# Side-chain recognition between a minibinder and a VTC domain

The target is a VTC domain-containing protein from Prevotellaceae, and the sequence used here may represent just one of its domains.

Target sequence: MTTINNILGTFAPITLEQMSSVKLMNRTDTKFVTNMAKLRLLLQMAQADYDVQEIDGERNPEYDTTYFDTYNFDMYNQHQWNHTNRQKIRFRTYCVSGLQFMEVKTKNNHGRTKKKRIEVSHMDVTEQQCRLFLGRHLRYDVDTLQPALNNHFRRITLVNKAKTERLTIDQQLCFHNLISGVNKQMDNLVIIELKRDGLIYSPILHMLRQLRIHPHGFSKYSIGSALTNPQLQVNRFKCKLIEIGKLVNNS

Starting binder, a helical protein of 94 residues: DEALLRDWERRLRRISRKYRRRSRRAPRGLRDAVDARGQRELIRLARKHFRKNSDPEFHERVERLLLEDAKLYRPKMKRRFLWLIGVFGQSMMD

The predicted pose of the binder on its target:
Amino acid sequence: MTTINNILGTFAPITLEQMSSVKLMNRTDTKFVTNMAKLRLLLQMAQADYDVQEIDGERNPEYDTTYFDTYNFDMYNQHQWNHTNRQKIRFRTYCVSGLQFMEVKTKNNHGRTKKKRIEVSHMDVTEQQCRLFLGRHLRYDVDTLQPALNNHFRRITLVNKAKTERLTIDQQLCFHNLISGVNKQMDNLVIIELKRDGLIYSPILHMLRQLRIHPHGFSKYSIGSALTNPQLQVNRFKCKLIEIGKLVNNS
Amino acid sequence: DEALLRDWERRLRRISRKYRRRSRRAPRGLRDAVDARGQRELIRLARKHFRKNSDPEFHERVERLLLEDAKLYRPKMKRRFLWLIGVFGQSMMD
């Protein structure tokens, strides 16, 4: 914890004003999964080529997310069976500021993803503004939704000096399944997402290869649910779960 | 264009003054809610114009004006607005 914060202190900051110049015209998103030991090495390697996002003095802010699903877990199951035209719904709190949003993410039959969000003052899908928003954007009846999974994590955001890519690093993940009651603390799990303009050169890719950190898909809702609810089918995620176990439990 | 930016700045200042006045007159327990509404209105105005104008320099100037307006808030509400501006900026890059 303090070691990560100390390393982050060696980075030059990037401000909100400077972030406005980061444009990703032909965005490519690649995910990686690793552990805290490799993250510390990666950050030490990256310090010269990247700036760290700092908002009001905070470089590693906390996020709290609560995913909703139907009583039959339709959204989980659609993803588990790799069905197209699927949706997710969540509340996300930016813990430093208390800002909270309700978000609907839709992946259509053509692989396109759209995200819609509305600022909320509390987590209640039945509130009038939420009902109206979900009526416009969500295929599922609001009255069939339940809180399913809570996930707390911290996020570091890095931008390279050339401002051609953005890197998010999620760590200190904790899952609380709101249906099974199971908690799973994943202190050693690190999720990295690289967003860049097309397939242009990325300094972080060389560093990731040196540390043997390879691309790996990850969905917090899907994997978090699979880890914490033994009643869910996990067939499609089985290899991912085994690999994650090796990364976080190796000793 | 400078004329478009000047019109935008005039509208921003009008909204900002309106909600600052309402906040000063509000009961102490309601000032945060009044400030939050003003912040949402400022973001709504910015989002409307970002959809109509793709010039990066215009976007940068509007974000700078929002950040300057953020300095006028009490510390708690300044923090809230800074984070809201950050969320808005990320949404425009998507």

The site on the target includes a helical stretch from L16 to S21, a loop carrying I55 and D56, and a largely nonpolar patch around Y94, V96, L99 and F101. Target strands also contribute the charged residues R27, R117, E119 and R166. The binder approaches mainly with its third and fourth helices.

All structures and binding effects described here are computed rather than measured. Each variant is made from the current lead, the best design up to that point, and compared with it.

## The fourth helix and the tail

Under G89I, predicted binding to the target is far better. Glycine at this position in the binder's fourth helix has no steady partner, whereas isoleucine just reaches target L16 and S20. Binder M93 also settles against target R166. The new contacts are modest for so large an effect, so part of the benefit may come from replacing flexible glycine with a residue that better supports a helix. This variant becomes the current lead.

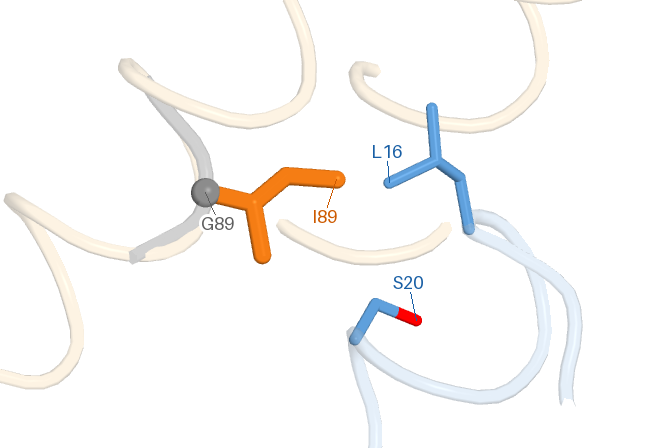
G89I beside target L16 and S20, with the old side chain in gray, the new one in orange and target residues in blue. These views use one predicted model apiece and draw its polar contacts as dashes; only those that persist from model to model count as bonds in the text.

Against the current lead, the M93Q variant ties on predicted affinity. Methionine, at the end of the fourth helix, rests against target V22 and R166. Glutamine stays against V22 and forms hydrogen bonds to target R166 and the backbone of M19 and V22, while binder I89 gains contact with M19. The new bonds may only repay the cost of taking an amide out of water. Methionine is retained.

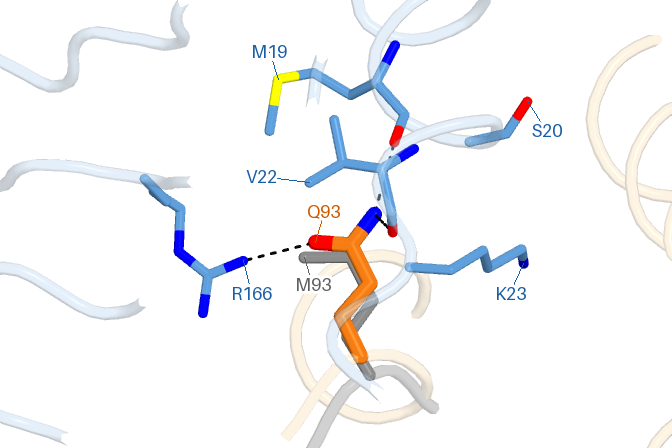
M93Q among target M19, S20, V22, K23 and R166.

L82M makes no appreciable difference to modelled complex formation. Leucine and methionine both lie against target D56 from the fourth helix, consistent with one nonpolar side chain standing in for another of similar size. The lead keeps leucine.

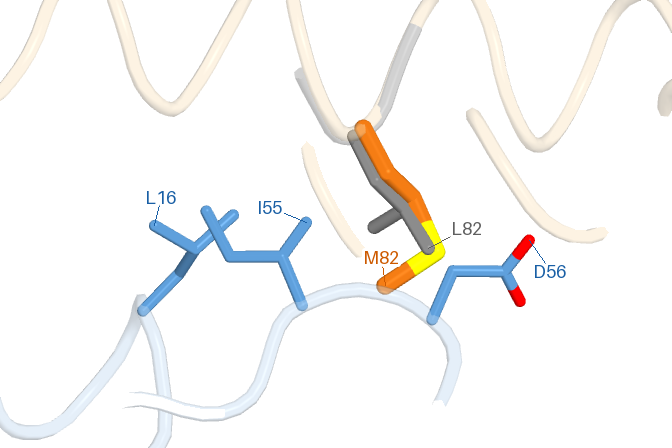
L82M beside target L16, I55 and D56.

Carrying D94W, the binder is expected to bind about as before. Its terminal aspartate forms salt bridges with target R27 and R166. Tryptophan gives these up and leans on target K195, while binder I89 gains contact with target M19. Added packing may offset the lost charge pairs, or a mobile chain end may contribute little either way. Aspartate stays.

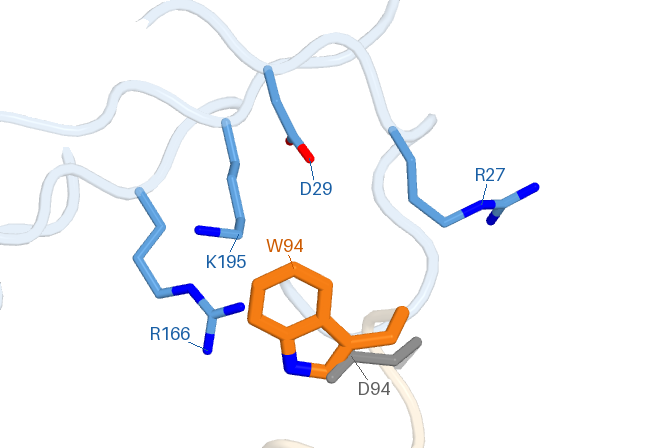
D94W with target R27, D29, R166 and K195.

## The second and third helices

What E41A does is leave predicted binding essentially as it was. Neither glutamate nor alanine at this second-helix position holds a lasting contact with the target, which probably explains the indifference. Binder I89 fits more closely against target S20, but the substitution is not kept.

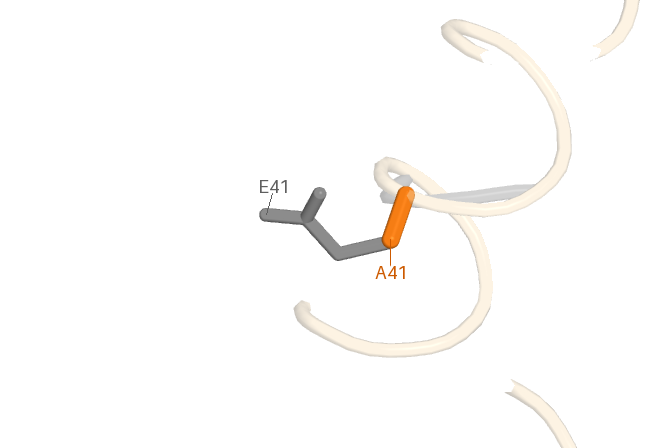
E41A, with no target residue close enough to be drawn.

With E63T, computed binding is better. Glutamate in the third helix already touches target S20 and hydrogen-bonds to it. Threonine preserves both interactions and also meets target E17. Nearby, binder P56 reaches target S21, and the backbone of binder H59 bonds to S20.

The shorter, neutral side chain plausibly lets the two helices sit together more snugly. The gain comes even though binder E60 now lies near the like-charged target E17 and binder R79 loses some packing against target D56. E63T joins the lead.

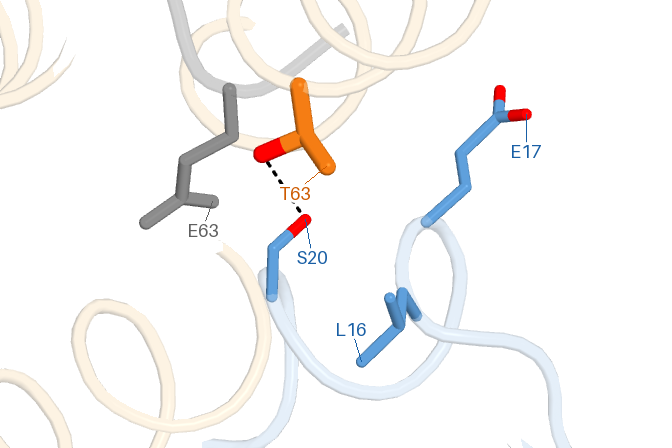
E63T facing target L16, E17 and S20.

## Along the target's loops and helical edge

Compared with the current lead, R79P loses heavily on predicted affinity. Arginine in the fourth helix forms a salt bridge with target D56 and lies along V96 and S97, while proline only grazes D56. The whole binder shifts: its R47 and F50 engage target E119 in place of its R40, and its P56 and H59 lose their contacts with target S21 and S20. Proline both removes the charge and lacks the backbone hydrogen that a helix uses, so either effect could be responsible. Arginine remains.

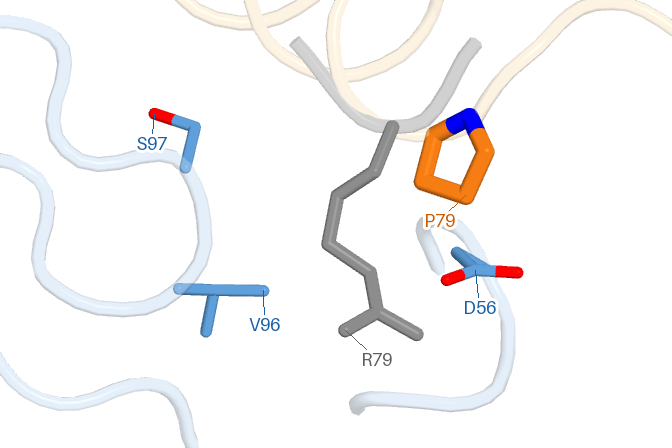
R79P near target D56, V96 and S97.

The combination of R64N, L67V and S91D brings a gain in modelled complex formation. In the third helix, asparagine replaces arginine's salt bridge to target E17 with a hydrogen bond, and valine keeps leucine's contacts with target L16 and E17. In the fourth, aspartate pairs with target R117, where serine had no stable partner.

Binder T63 also reaches target L16, binder R79 regains its packing against target D56, and the close approach of like charges between binder E60 and target E17 disappears. The new salt bridge is an attractive explanation, but no variant isolates it. All three substitutions are carried forward.

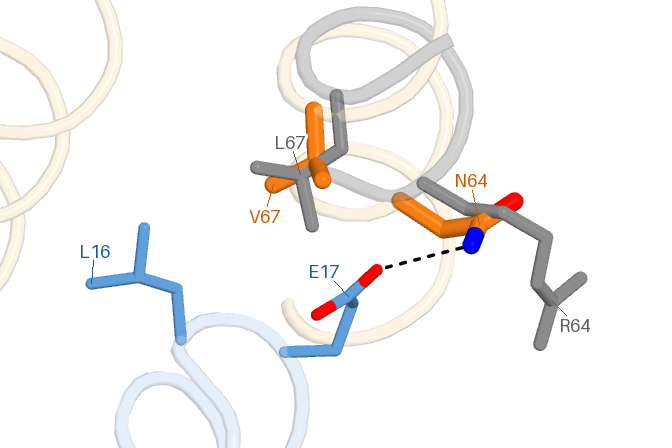
L67V and R64N opposite target L16 and E17.

Bearing R80A, the binder is predicted to engage the target much as before. This fourth-helix arginine lies against target L99 and pairs with E119, whereas alanine merely brushes S97 and L99. The salt bridge appears dispensable, perhaps because binder R40 also pairs with E119. The lead is unchanged.

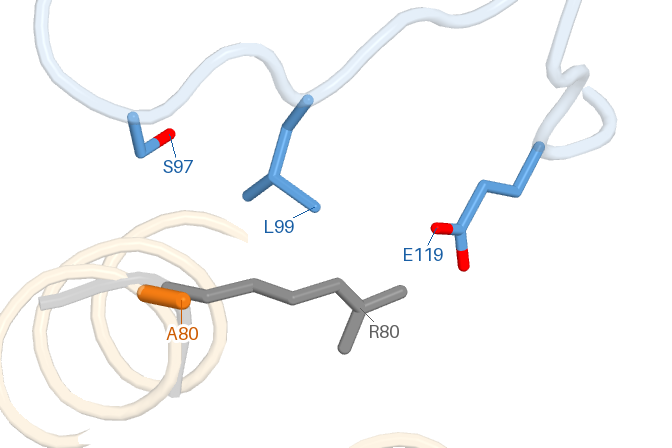
R80A with target S97, L99 and E119.

What M93Q does in this newer lead is, again, leave computed binding about where it was. Methionine here touches target M19, V22 and R166. Glutamine trades that packing for a hydrogen bond to the M19 backbone, and binder Q90 gains one to target R117. Polar and nonpolar contacts seem roughly interchangeable here, and methionine stays.

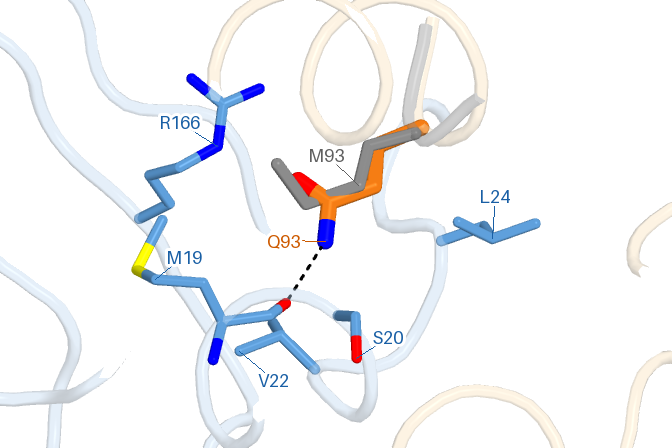
M93Q among target M19, S20, V22, L24 and R166.

## Around target L16, E17 and S20

Under T63K, predicted binding is worse. Threonine nestles among target L16, E17 and S20 and hydrogen-bonds to S20. Lysine instead bonds to the target backbone at L16, E17 and M19. Neighboring contacts rearrange: binder P56 moves from target S21 to V22, binder E60 leaves target E17 for the S21 backbone, and binder H59 loses its bond to target S20. The long side chain seems to disturb a close fit that its new hydrogen bonds cannot replace. Threonine is kept.

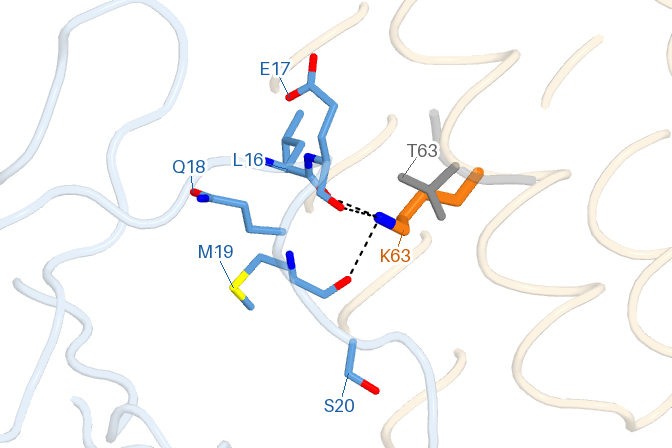
T63K along target L16, E17, Q18, M19 and S20.

Against the current lead, the variant combining T63H, L82M and L84A loses by a wide margin on predicted affinity. Histidine touches only S20 of threonine's target partners and lacks the hydrogen bond. Methionine skims target L16, I55 and D56, where leucine sat firmly against L16 and D56. Alanine in the fourth helix largely gives up leucine's contact with target L99.

Binder K78 gains a salt bridge to target D56, but binder P56 and H59 again lose their hold on target S21 and S20. The resemblance to T63K casts suspicion on histidine, and L82M alone was neutral in an earlier lead. Still, L84A is never tested separately, so the loss cannot be apportioned. None is retained.

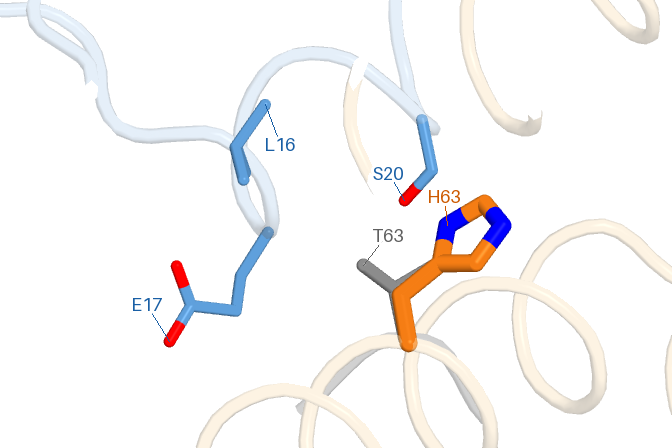
T63H facing target L16, E17 and S20.

Together, F50E, N64S and G86P produce a loss in modelled complex formation. Glutamate in the second helix drops phenylalanine's faint contact with target S20, and serine lacks asparagine's hydrogen bond to target E17. Proline makes fuller contact with target L16 and I55 than glycine does, but may strain the fourth helix. Binder R79 also loses packing against target D56, and binder D94 its salt bridge to target R166. Any of the substitutions could contribute, and the lead stands.

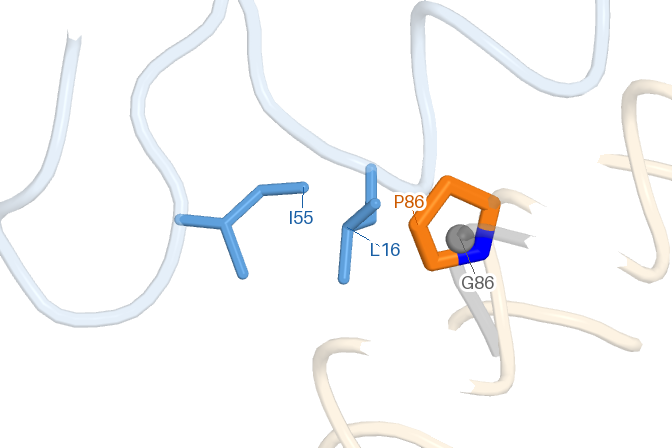
G86P beside target L16 and I55.

With S54P, N64R and M93Q, the binder is expected to bind about as readily as before. Proline in the binder's loop, like serine, only brushes target K23. Arginine stays against target E17 without asparagine's hydrogen bond. Glutamine replaces methionine's packing with hydrogen bonds involving target M19, V22, R27 and R166, while binder K78 and Q90 gain polar links to target D56 and R117, respectively. The richer polar network brings no net advantage, though opposing effects could be cancelling. These substitutions are not adopted.

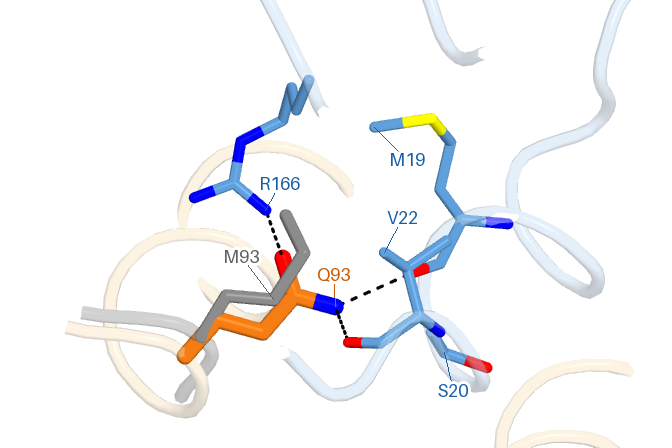
M93Q with target M19, S20, V22 and R166.

## The interface as a whole

The best design overall carries E63T, R64N, L67V, G89I and S91D, and is predicted to bind far better than the start, with a confidently modelled interface.

Final binder sequence: DEALLRDWERRLRRISRKYRRRSRRAPRGLRDAVDARGQRELIRLARKHFRKNSDPEFHERVTNLLVEDAKLYRPKMKRRFLWLIGVFIQDMMD

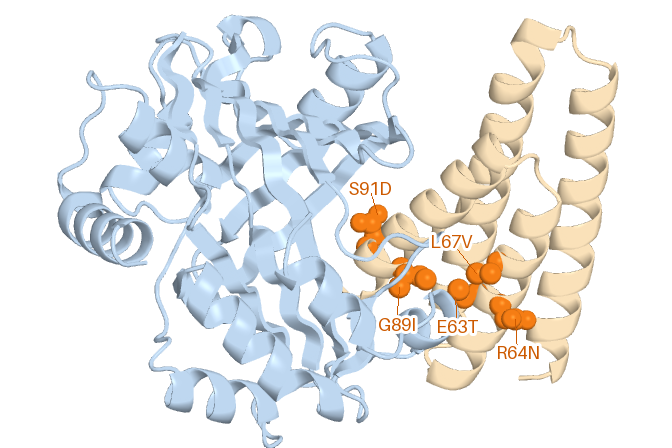
The final complex, with the target in pale blue, the binder in pale orange and side chains that differ from the start as orange spheres.

The predictions favor a close fit to the target's L16–S21 helix. The clearest preferences are nonpolar isoleucine over glycine at binder position 89, and compact, hydrogen-bonding threonine over glutamate or lysine at 63. Binder N64, V67 and D91 are favored as a group, with the aspartate opposite target R117.

On the fourth helix, the favored design keeps R79 paired with target D56. Binder W83 and V87 cover the patch around target Y94, although neither is varied and their importance is inferred from contacts alone. Binder positions 41, 80, 82, 93 and 94 tolerate the single substitutions tried. The predictions argue against proline at 79 and long side chains at 63, and, less certainly, against histidine at 63, alanine at 84 and proline at 86. Extra hydrogen bonds bring no predicted benefit here when they merely replace existing packing.